Changes to a nanobody against an E. coli PapB/FocB family regulator

The target was the PapB/FocB family fimbrial expression transcriptional regulator from Escherichia coli.

Target sequence: MDIQNRNKTYLNLLTSKHSMIYLSRGGVGHDHFWLLTELTSIRSEKMIRALYDYFVSGYLRSEICDMHGVSQSNLSLSIKKIQHTYKIVKALEHLN

Starting nanobody (both chains numbered sequentially): EVQLVESGGGLVQAGGSLRLSCVASGIDISNHALAWYRQPPGNERDWVATIYRKRGTYADSVKGRFTVSRDNAKNTLYLQMNSLEPEDTATYYCWDYRAEIWGQGTLVTVSS

In silico complex, binder last:
Amino acid sequence: MDIQNRNKTYLNLLTSKHSMIYLSRGGVGHDHFWLLTELTSIRSEKMIRALYDYFVSGYLRSEICDMHGVSQSNLSLSIKKIQHTYKIVKALEHLN
Amino acid sequence: EVQLVESGGGLVQAGGSLRLSCVASGIDISNHALAWYRQPPGNERDWVATIYRKRGTYADSVKGRFTVSRDNAKNTLYLQMNSLEPEDTATYYCWDYRAEIWGQGTLVTVSS
């Protein structure tokens, strides 16, 4: 087994400037979203509903901010947390 | 007093149609995002559809069968349900995102 090649693959996935591992807006299933959220530290019910509208329902960030009264900066940070969690899950999948 | 009141539920045969209404009083909902949820017997409340301005979005299980709409002059949200299936049996609730209020619900029963 070549542990250095596996570590290079992991580092490439985590450090890639052109992330090929990405959750599409509106492209995430209900159960998939719920599991990803459980892996994060996000606890605000309002923010979780806003993230659902982004990842599952497919609303634009500006629409979600208007609908839910969340700030665009907080929404964008929370979207990044979900995207980062997904990248880690995919990186772990490569090691299994 | 701010209220949402659903109506239009009832017993219908599989393949049938119903139109639900949600009338708001004490608040103008014309620029609010509004949603329909449903609670099947013994289960949690599930999202069905949302309307924001002119755009409706739908849960996968109801796409192509259900249509959400609004009549701002009547301060009313609608859900047109076509090709109903026994799995659609639930109490249906409307939700106002900005006011953060639920209606009391209307029961829909779809018999096979």

All structures and binding outcomes here came from computation, and none was measured.

Design 1 changed the starting nanobody, the initial reference, from T to W at both positions 50 and 57 in CDR2. Predicted binding was greatly impaired, and no reliable complex emerged. Both threonines had rested against target Y59, with T57 also hydrogen bonding to it. Two indole rings probably needed more room than this surface offered.

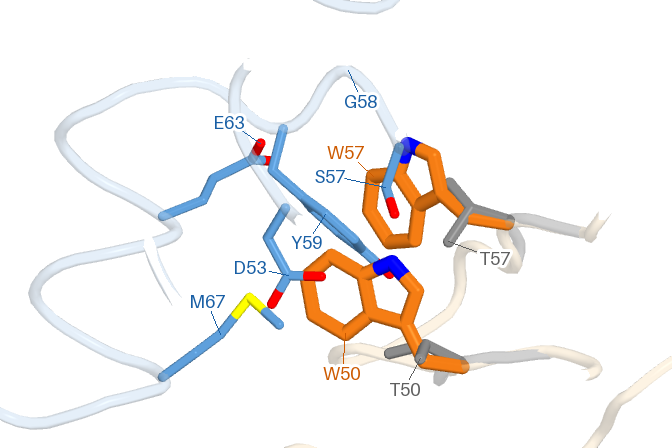
T to W at positions 50 and 57, overlaid on the reference pose near target S57, Y59 and M67, with old side chains gray, new ones orange and target residues blue. Throughout, dashed lines are the polar contacts of just the one model drawn; the text goes by what most predictions agree on, which may be fewer bonds.

Design 2 changed Y to F at position 52 (CDR2) and W to L at position 95 (CDR3). The substitutions enhanced predicted affinity, making this the reference. Binder F52 still lay against target E63, D66 and M67, though without the tyrosine's Y59 contact or its hydrogen bond to D66. L95 packed against target R49, which the tryptophan had only grazed. Binder Y97, R98 and E100 gained contacts with target R49, G69 and K46, respectively, suggesting that CDR3 had settled closer.

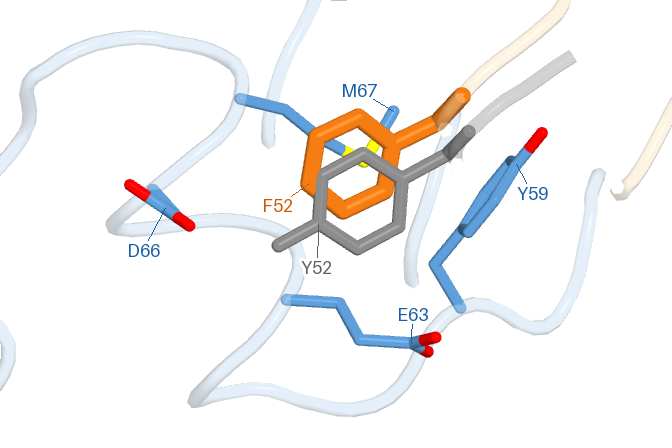
Y to F at position 52, with target Y59, E63, D66 and M67.

Design 3 changed R to K at position 55 (CDR2) and Y to L at position 97 (CDR3). The prediction placed it about level with the reference, which was retained. K55 stayed against target Y59 but lacked the arginine's salt bridge to E63 and hydrogen bond to the target S57 backbone. L97 kept target H68 and let go of R49. A new salt bridge from binder E100 to R49 and a backbone hydrogen bond between binder R98 and target M67 may have compensated.

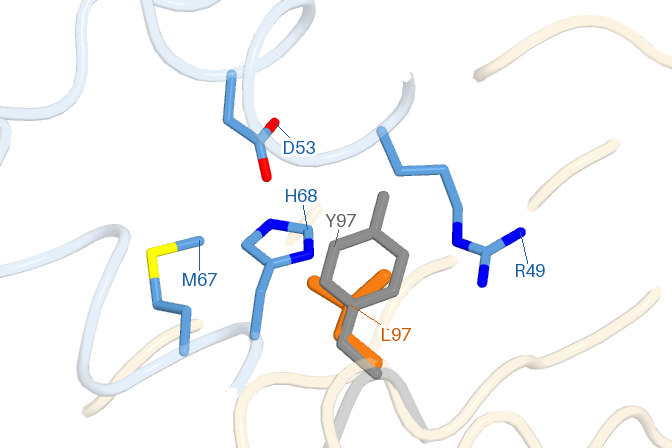
Y to L at position 97, with target R49, M67 and H68.

Design 4 changed Y to N at position 97 and R to T at position 98. The computed outcome was a large loss, with no dependable pose. Y97 had packed against target R49 and H68. R98 had touched target G69 and held D66 through a salt bridge and a hydrogen bond to its backbone, which a short, neutral threonine was unlikely to reproduce.

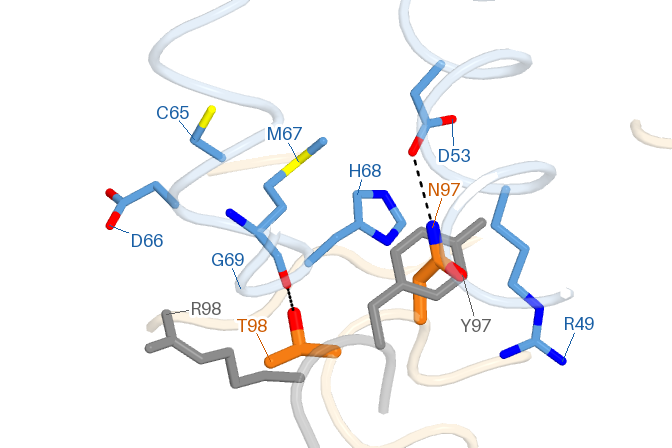
Y to N at position 97 and R to T at position 98, with target R49, D66, H68 and G69.

Design 5 changed T to E at position 57 and E to Q at position 100 (CDR3). Modelled binding was severely impaired, and the nanobody's placement became uncertain. Binder T57 had fitted against target S57 and Y59, hydrogen bonding to the latter, in a spot that may not suit a longer, charged side chain. Glutamine also removed the charge behind E100's salt bridge to target K46.

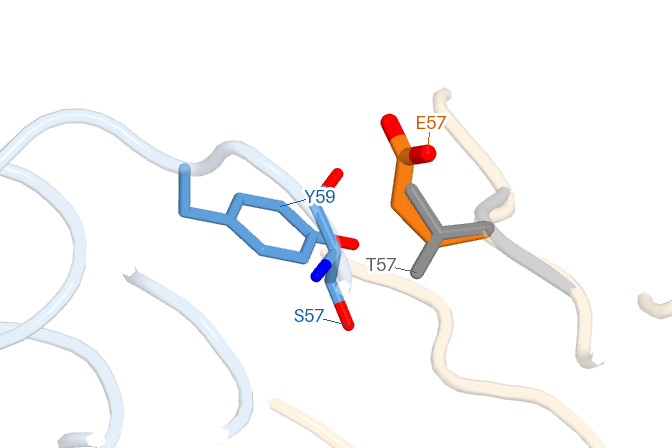
T to E at position 57, overlaid on the reference pose beside target S57 and Y59.

Design 6 changed R to Y at position 53 (CDR2) and Y to P at position 97. The pair sharply reduced predicted affinity and gave no trustworthy complex. Tyrosine could not replace R53's salt bridge to target D66. Proline removed the ring that had met target R49 and H68, and may also have distorted the CDR3 backbone.

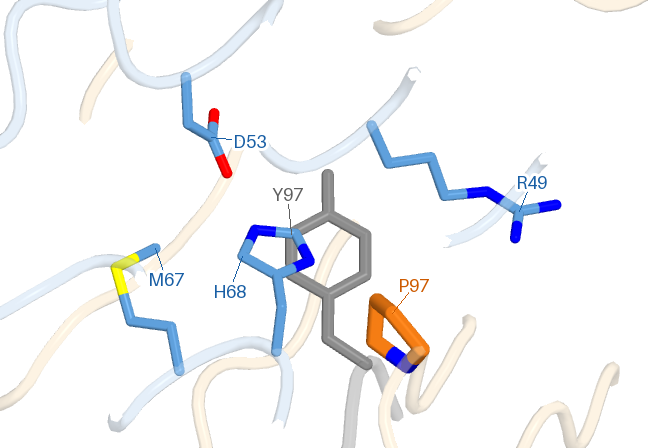
Y to P at position 97, overlaid on the reference pose near target R49 and H68.

Design 7 changed A to G at position 33 (CDR1) and R to K at position 55. It was computed to lie far above the reference and replaced it. Where A33 had packed against target M67, G33 formed a backbone-to-backbone hydrogen bond with it, perhaps because losing the methyl group allowed a closer approach. K55 gave up the links to target S57 and E63 but made a backbone hydrogen bond to Y59, while binder T57 lost its bond to Y59. Binder Y97 and R98 gained backbone hydrogen bonds to target K46, and R98 another to M67. The lysine had brought no gain with a different partner in design 3, which hinted at a role for glycine without isolating it.

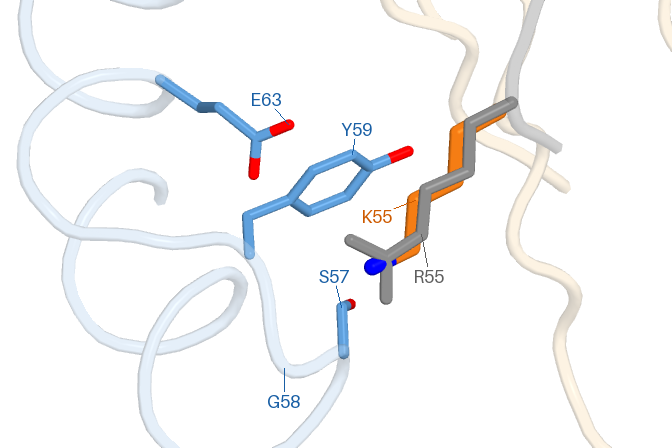
R to K at position 55, with target S57, G58, Y59 and E63.

Design 8 changed K to M at position 55 and T to I at position 57. The predicted result was a heavy loss, without a credible pose. Both old residues had rested on target Y59. Methionine removed a positive charge near target E63, and isoleucine replaced a hydroxyl with extra bulk, so this patch seemed to need more than hydrophobic contact.

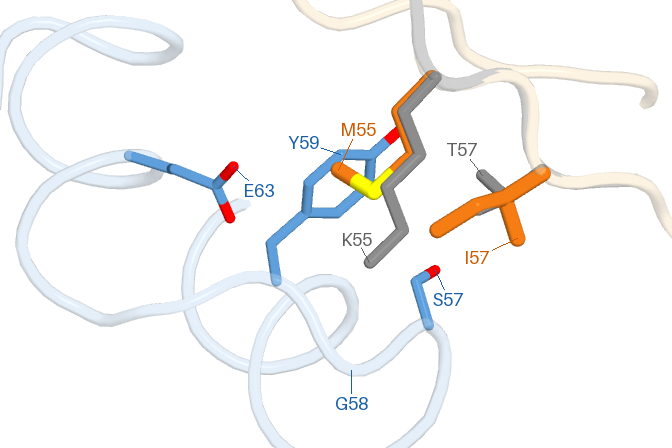
K to M at position 55 and T to I at position 57, overlaid on the reference pose near target Y59 and E63.

Design 9 changed N to T at position 31 (CDR1) and Y to N at position 97. Predicted binding was roughly preserved, and the reference stayed. Position 31 only brushed target D66 with either residue. N97 kept target H68, lost the backbone bond to K46 and hydrogen bonded to R49 instead of packing against it, while binder E100 gained a salt bridge to R49. Since asparagine was tolerated here, losing R98 became the likelier problem in design 4.

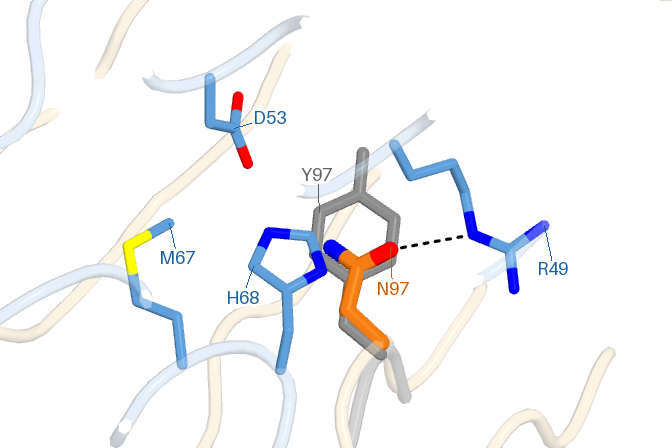
Y to N at position 97, with target R49, D53 and H68.

Design 10 changed F to L at position 52 and Y to F at position 97. These substitutions greatly reduced expected affinity. Binder L52 kept target Y59, E63 and M67 but no longer reached D66. F97 kept target R49 and H68 and added M67, but lost the backbone bond to K46. These modest shifts did not fully explain so large a drop.

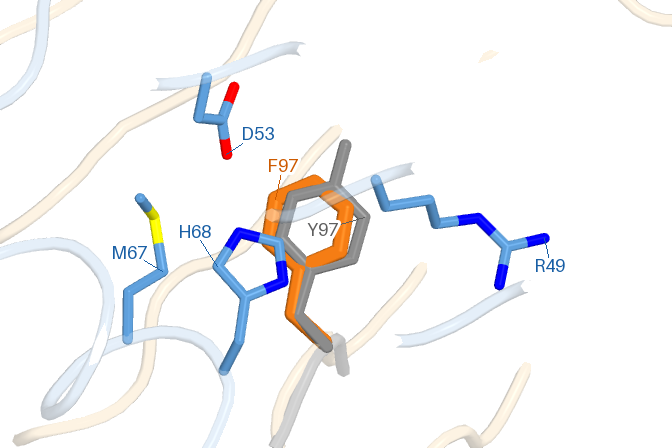
Y to F at position 97, with target R49, M67 and H68.

Design 11 changed G to N at position 33 and Y to K at position 97. Modelling put it far below the reference and found no convincing pose. A side chain at 33 may have obstructed the close backbone pairing with target M67. Lysine also brought a positive charge to a position that had contacted target K46 and R49.

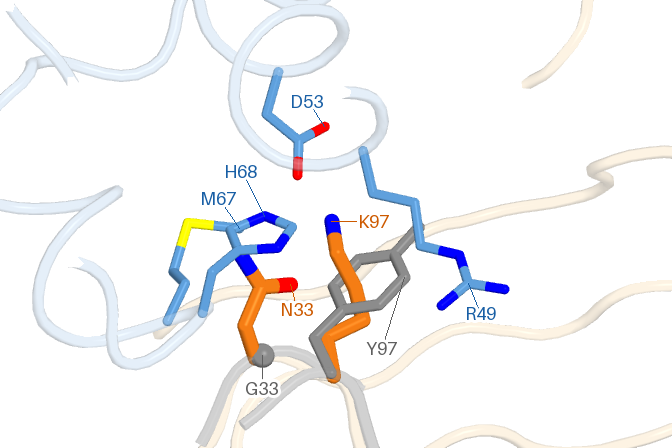
G to N at position 33 and Y to K at position 97, overlaid on the reference pose near target R49, M67 and H68.

Design 12 changed Y to D at position 97 and R to N at position 98. The computed effect on engagement was a large loss, leaving the pose unresolved. Aspartate might have complemented target R49, but it came with the removal of R98, which had hydrogen bonded to target K46, D66 and M67 and lain along H68 and G69. Asparagine was probably too short to cover that stretch.

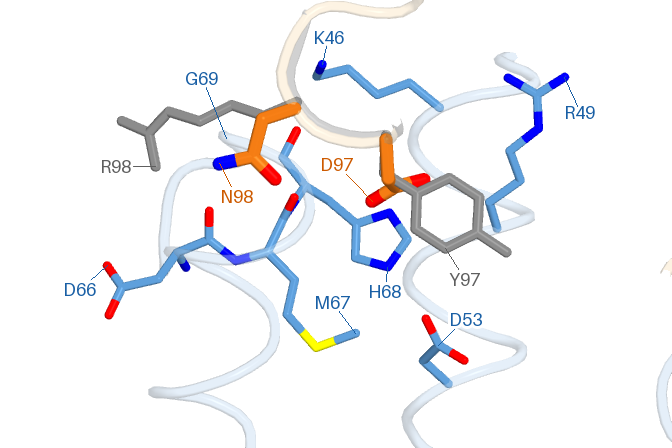
Y to D at position 97 and R to N at position 98, overlaid on the reference pose near target K46, R49, D66 and H68.

Design 13 changed T to S at position 57 and Y to L at position 97. Predicted binding was improved, and this became the reference. Binder S57 lost contact with target S57 but stayed against Y59 and restored the hydrogen bond to it, perhaps because the smaller side chain could orient its hydroxyl more freely. L97 gave up target R49 while keeping H68 and the backbone bond to K46. The gain could not be assigned to either change alone.

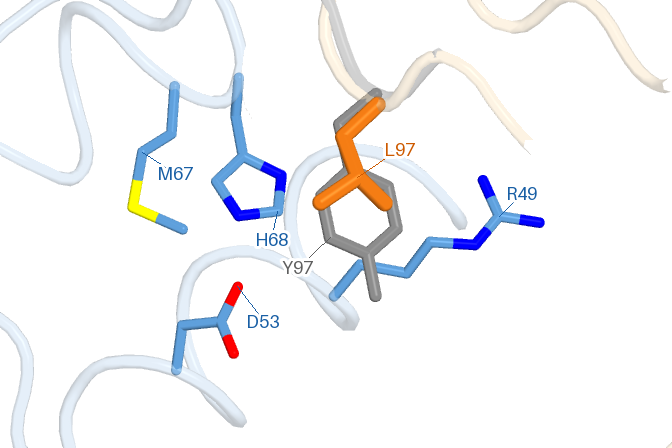
Y to L at position 97, with target R49, D53, M67 and H68.

Design 14 changed G to M at position 33 and L to Y at position 95. The substitutions cut predicted affinity steeply, and no reliable pose remained. Methionine probably crowded the backbone approach to target M67. Tyrosine put a large ring where leucine had packed against target R49, at a position where tryptophan had made little contact.

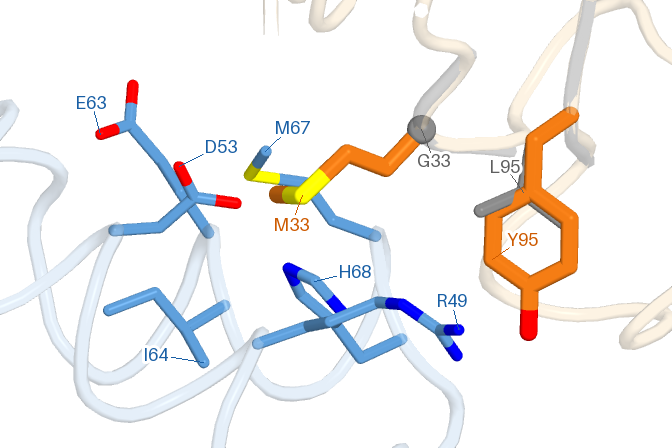
G to M at position 33 and L to Y at position 95, overlaid on the reference pose near target R49 and M67.

Design 15 changed H to M at position 32 (CDR1) and R to Y at position 53. The calculation placed it far below the reference, with no settled binding position. H32 had only skimmed target M67, so the lost salt bridge from R53 to target D66 was the more obvious suspect, though an effect on CDR1 shape remained possible.

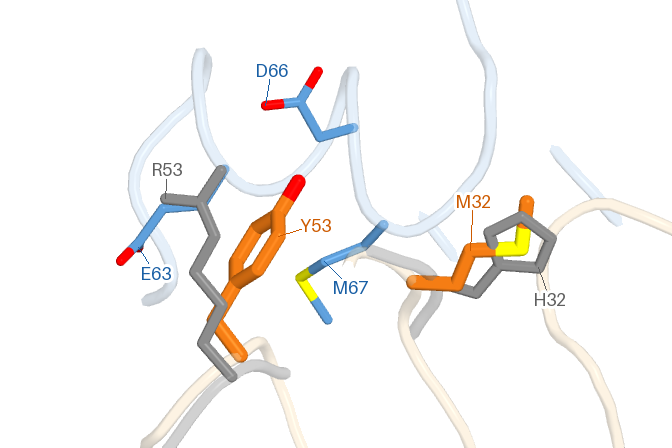
H to M at position 32 and R to Y at position 53, overlaid on the reference pose near target E63, D66 and M67.

Design 16 changed R to Y at position 53 and R to Q at position 98. The predicted outcome was a severe loss, and the complex could not be placed with confidence. Both arginines had engaged target D66, R53 through its charge and R98 through a hydrogen bond to the target backbone. Neutral replacements probably left this acidic site poorly matched.

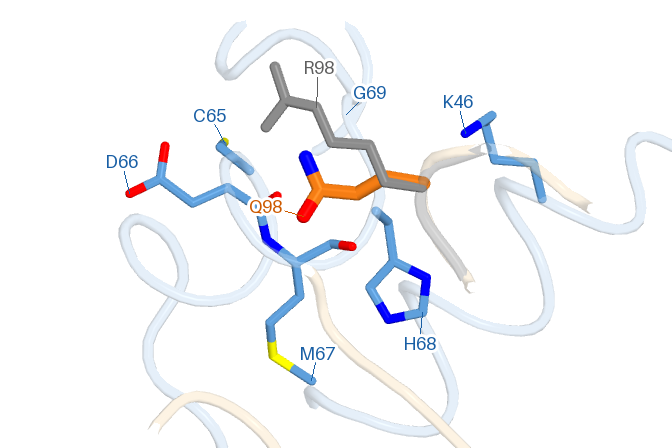
R to Q at position 98, overlaid on the reference pose near target D66, M67, H68 and G69.

Design 17 changed T to H at position 50 and R to I at position 98. Computed binding was strongly impaired, with no dependable pose. T50 had lightly touched target D53, Y59 and M67, and a ring may not have fitted among them. Branched, nonpolar isoleucine lacked arginine's reach along target D66 to G69 and its side-chain hydrogen bond donors.

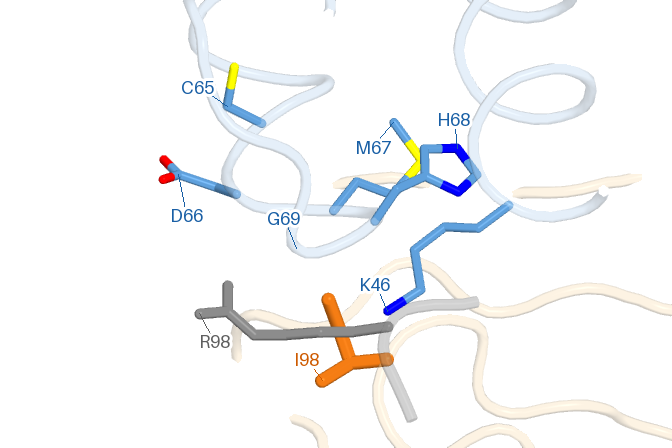
R to I at position 98, with target K46, D66, H68 and G69.

Design 18 changed I to L at position 51 (CDR2) and F to E at position 52. The pair greatly lowered predicted affinity and yielded no credible complex. I51 had had only marginal contact with target Y59. Binder F52 had covered target E63, D66 and M67, so glutamate there probably both lost packing and met repulsion from the two acids.

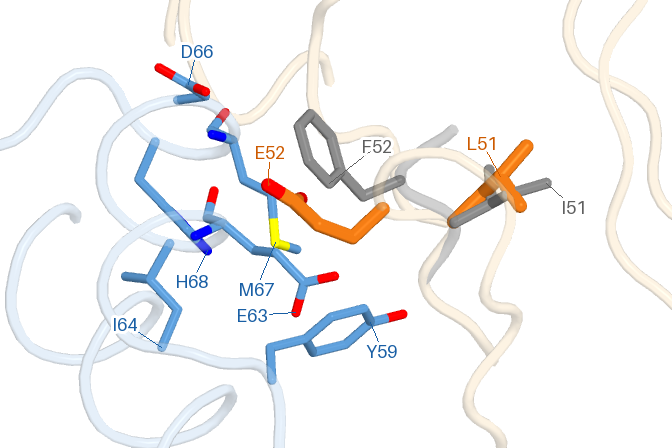
I to L at position 51 and F to E at position 52, overlaid on the reference pose near target Y59, E63, D66 and M67.

Design 19 changed R to K at position 53 and L to E at position 95. The prediction put it far below the reference. E95 formed a salt bridge with target R49 in place of leucine's packing, but K53 lost the bridge to target D66 and made no consistent contact. Positive charge alone seemed insufficient at 53, although the glutamate may also have been costly.

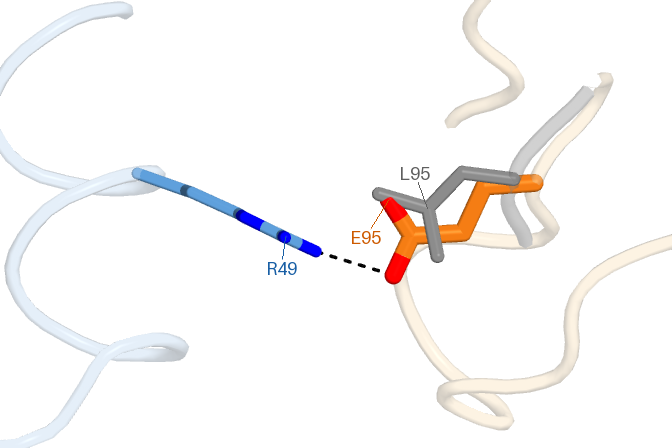
L to E at position 95, with target R49.

Design 13 was the best overall, with a confidently modelled interface and predicted binding far better than the start. It carried G33, F52, K55, S57, L95 and L97.

Final sequence: EVQLVESGGGLVQAGGSLRLSCVASGIDISNHGLAWYRQPPGNERDWVATIFRKKGSYADSVKGRFTVSRDNAKNTLYLQMNSLEPEDTATYYCLDLRAEIWGQGTLVTVSS

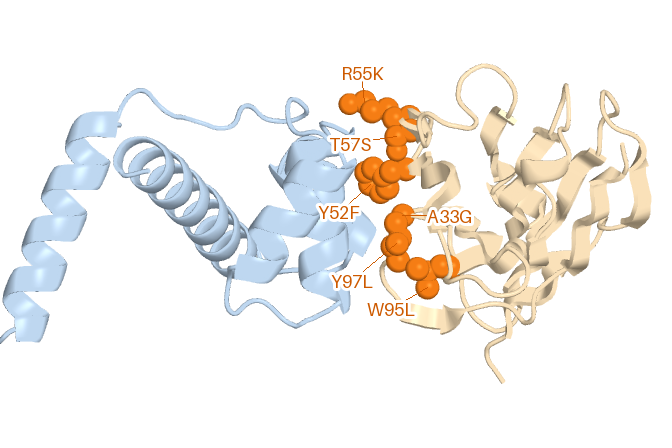
The whole final complex, with the target pale blue, the binder pale orange and side chains that differ from the start as orange spheres.

The predictions favored a binder that lay close along target D66 to G69. That meant glycine at binder position 33 for backbone pairing with M67, phenylalanine at 52 over E63, D66 and M67, and arginines at 53 and 98 to engage D66. Every design replacing either arginine fared far worse, though each included a second change. Around target Y59, they favored a small hydroxyl side chain at binder 57 and lysine at 55, which formed a salt bridge with E63 in the final model. Leucines at binder 95 and 97 suited target R49 and H68, with 97 also accepting tyrosine or asparagine. Binder E100 against target K46 and framework W47 against target Y52 completed the interface. On the evidence of these paired changes, the predictions argued against bulk at 33, 50, 57 and 95, an acid at 52, and proline or charge at 97.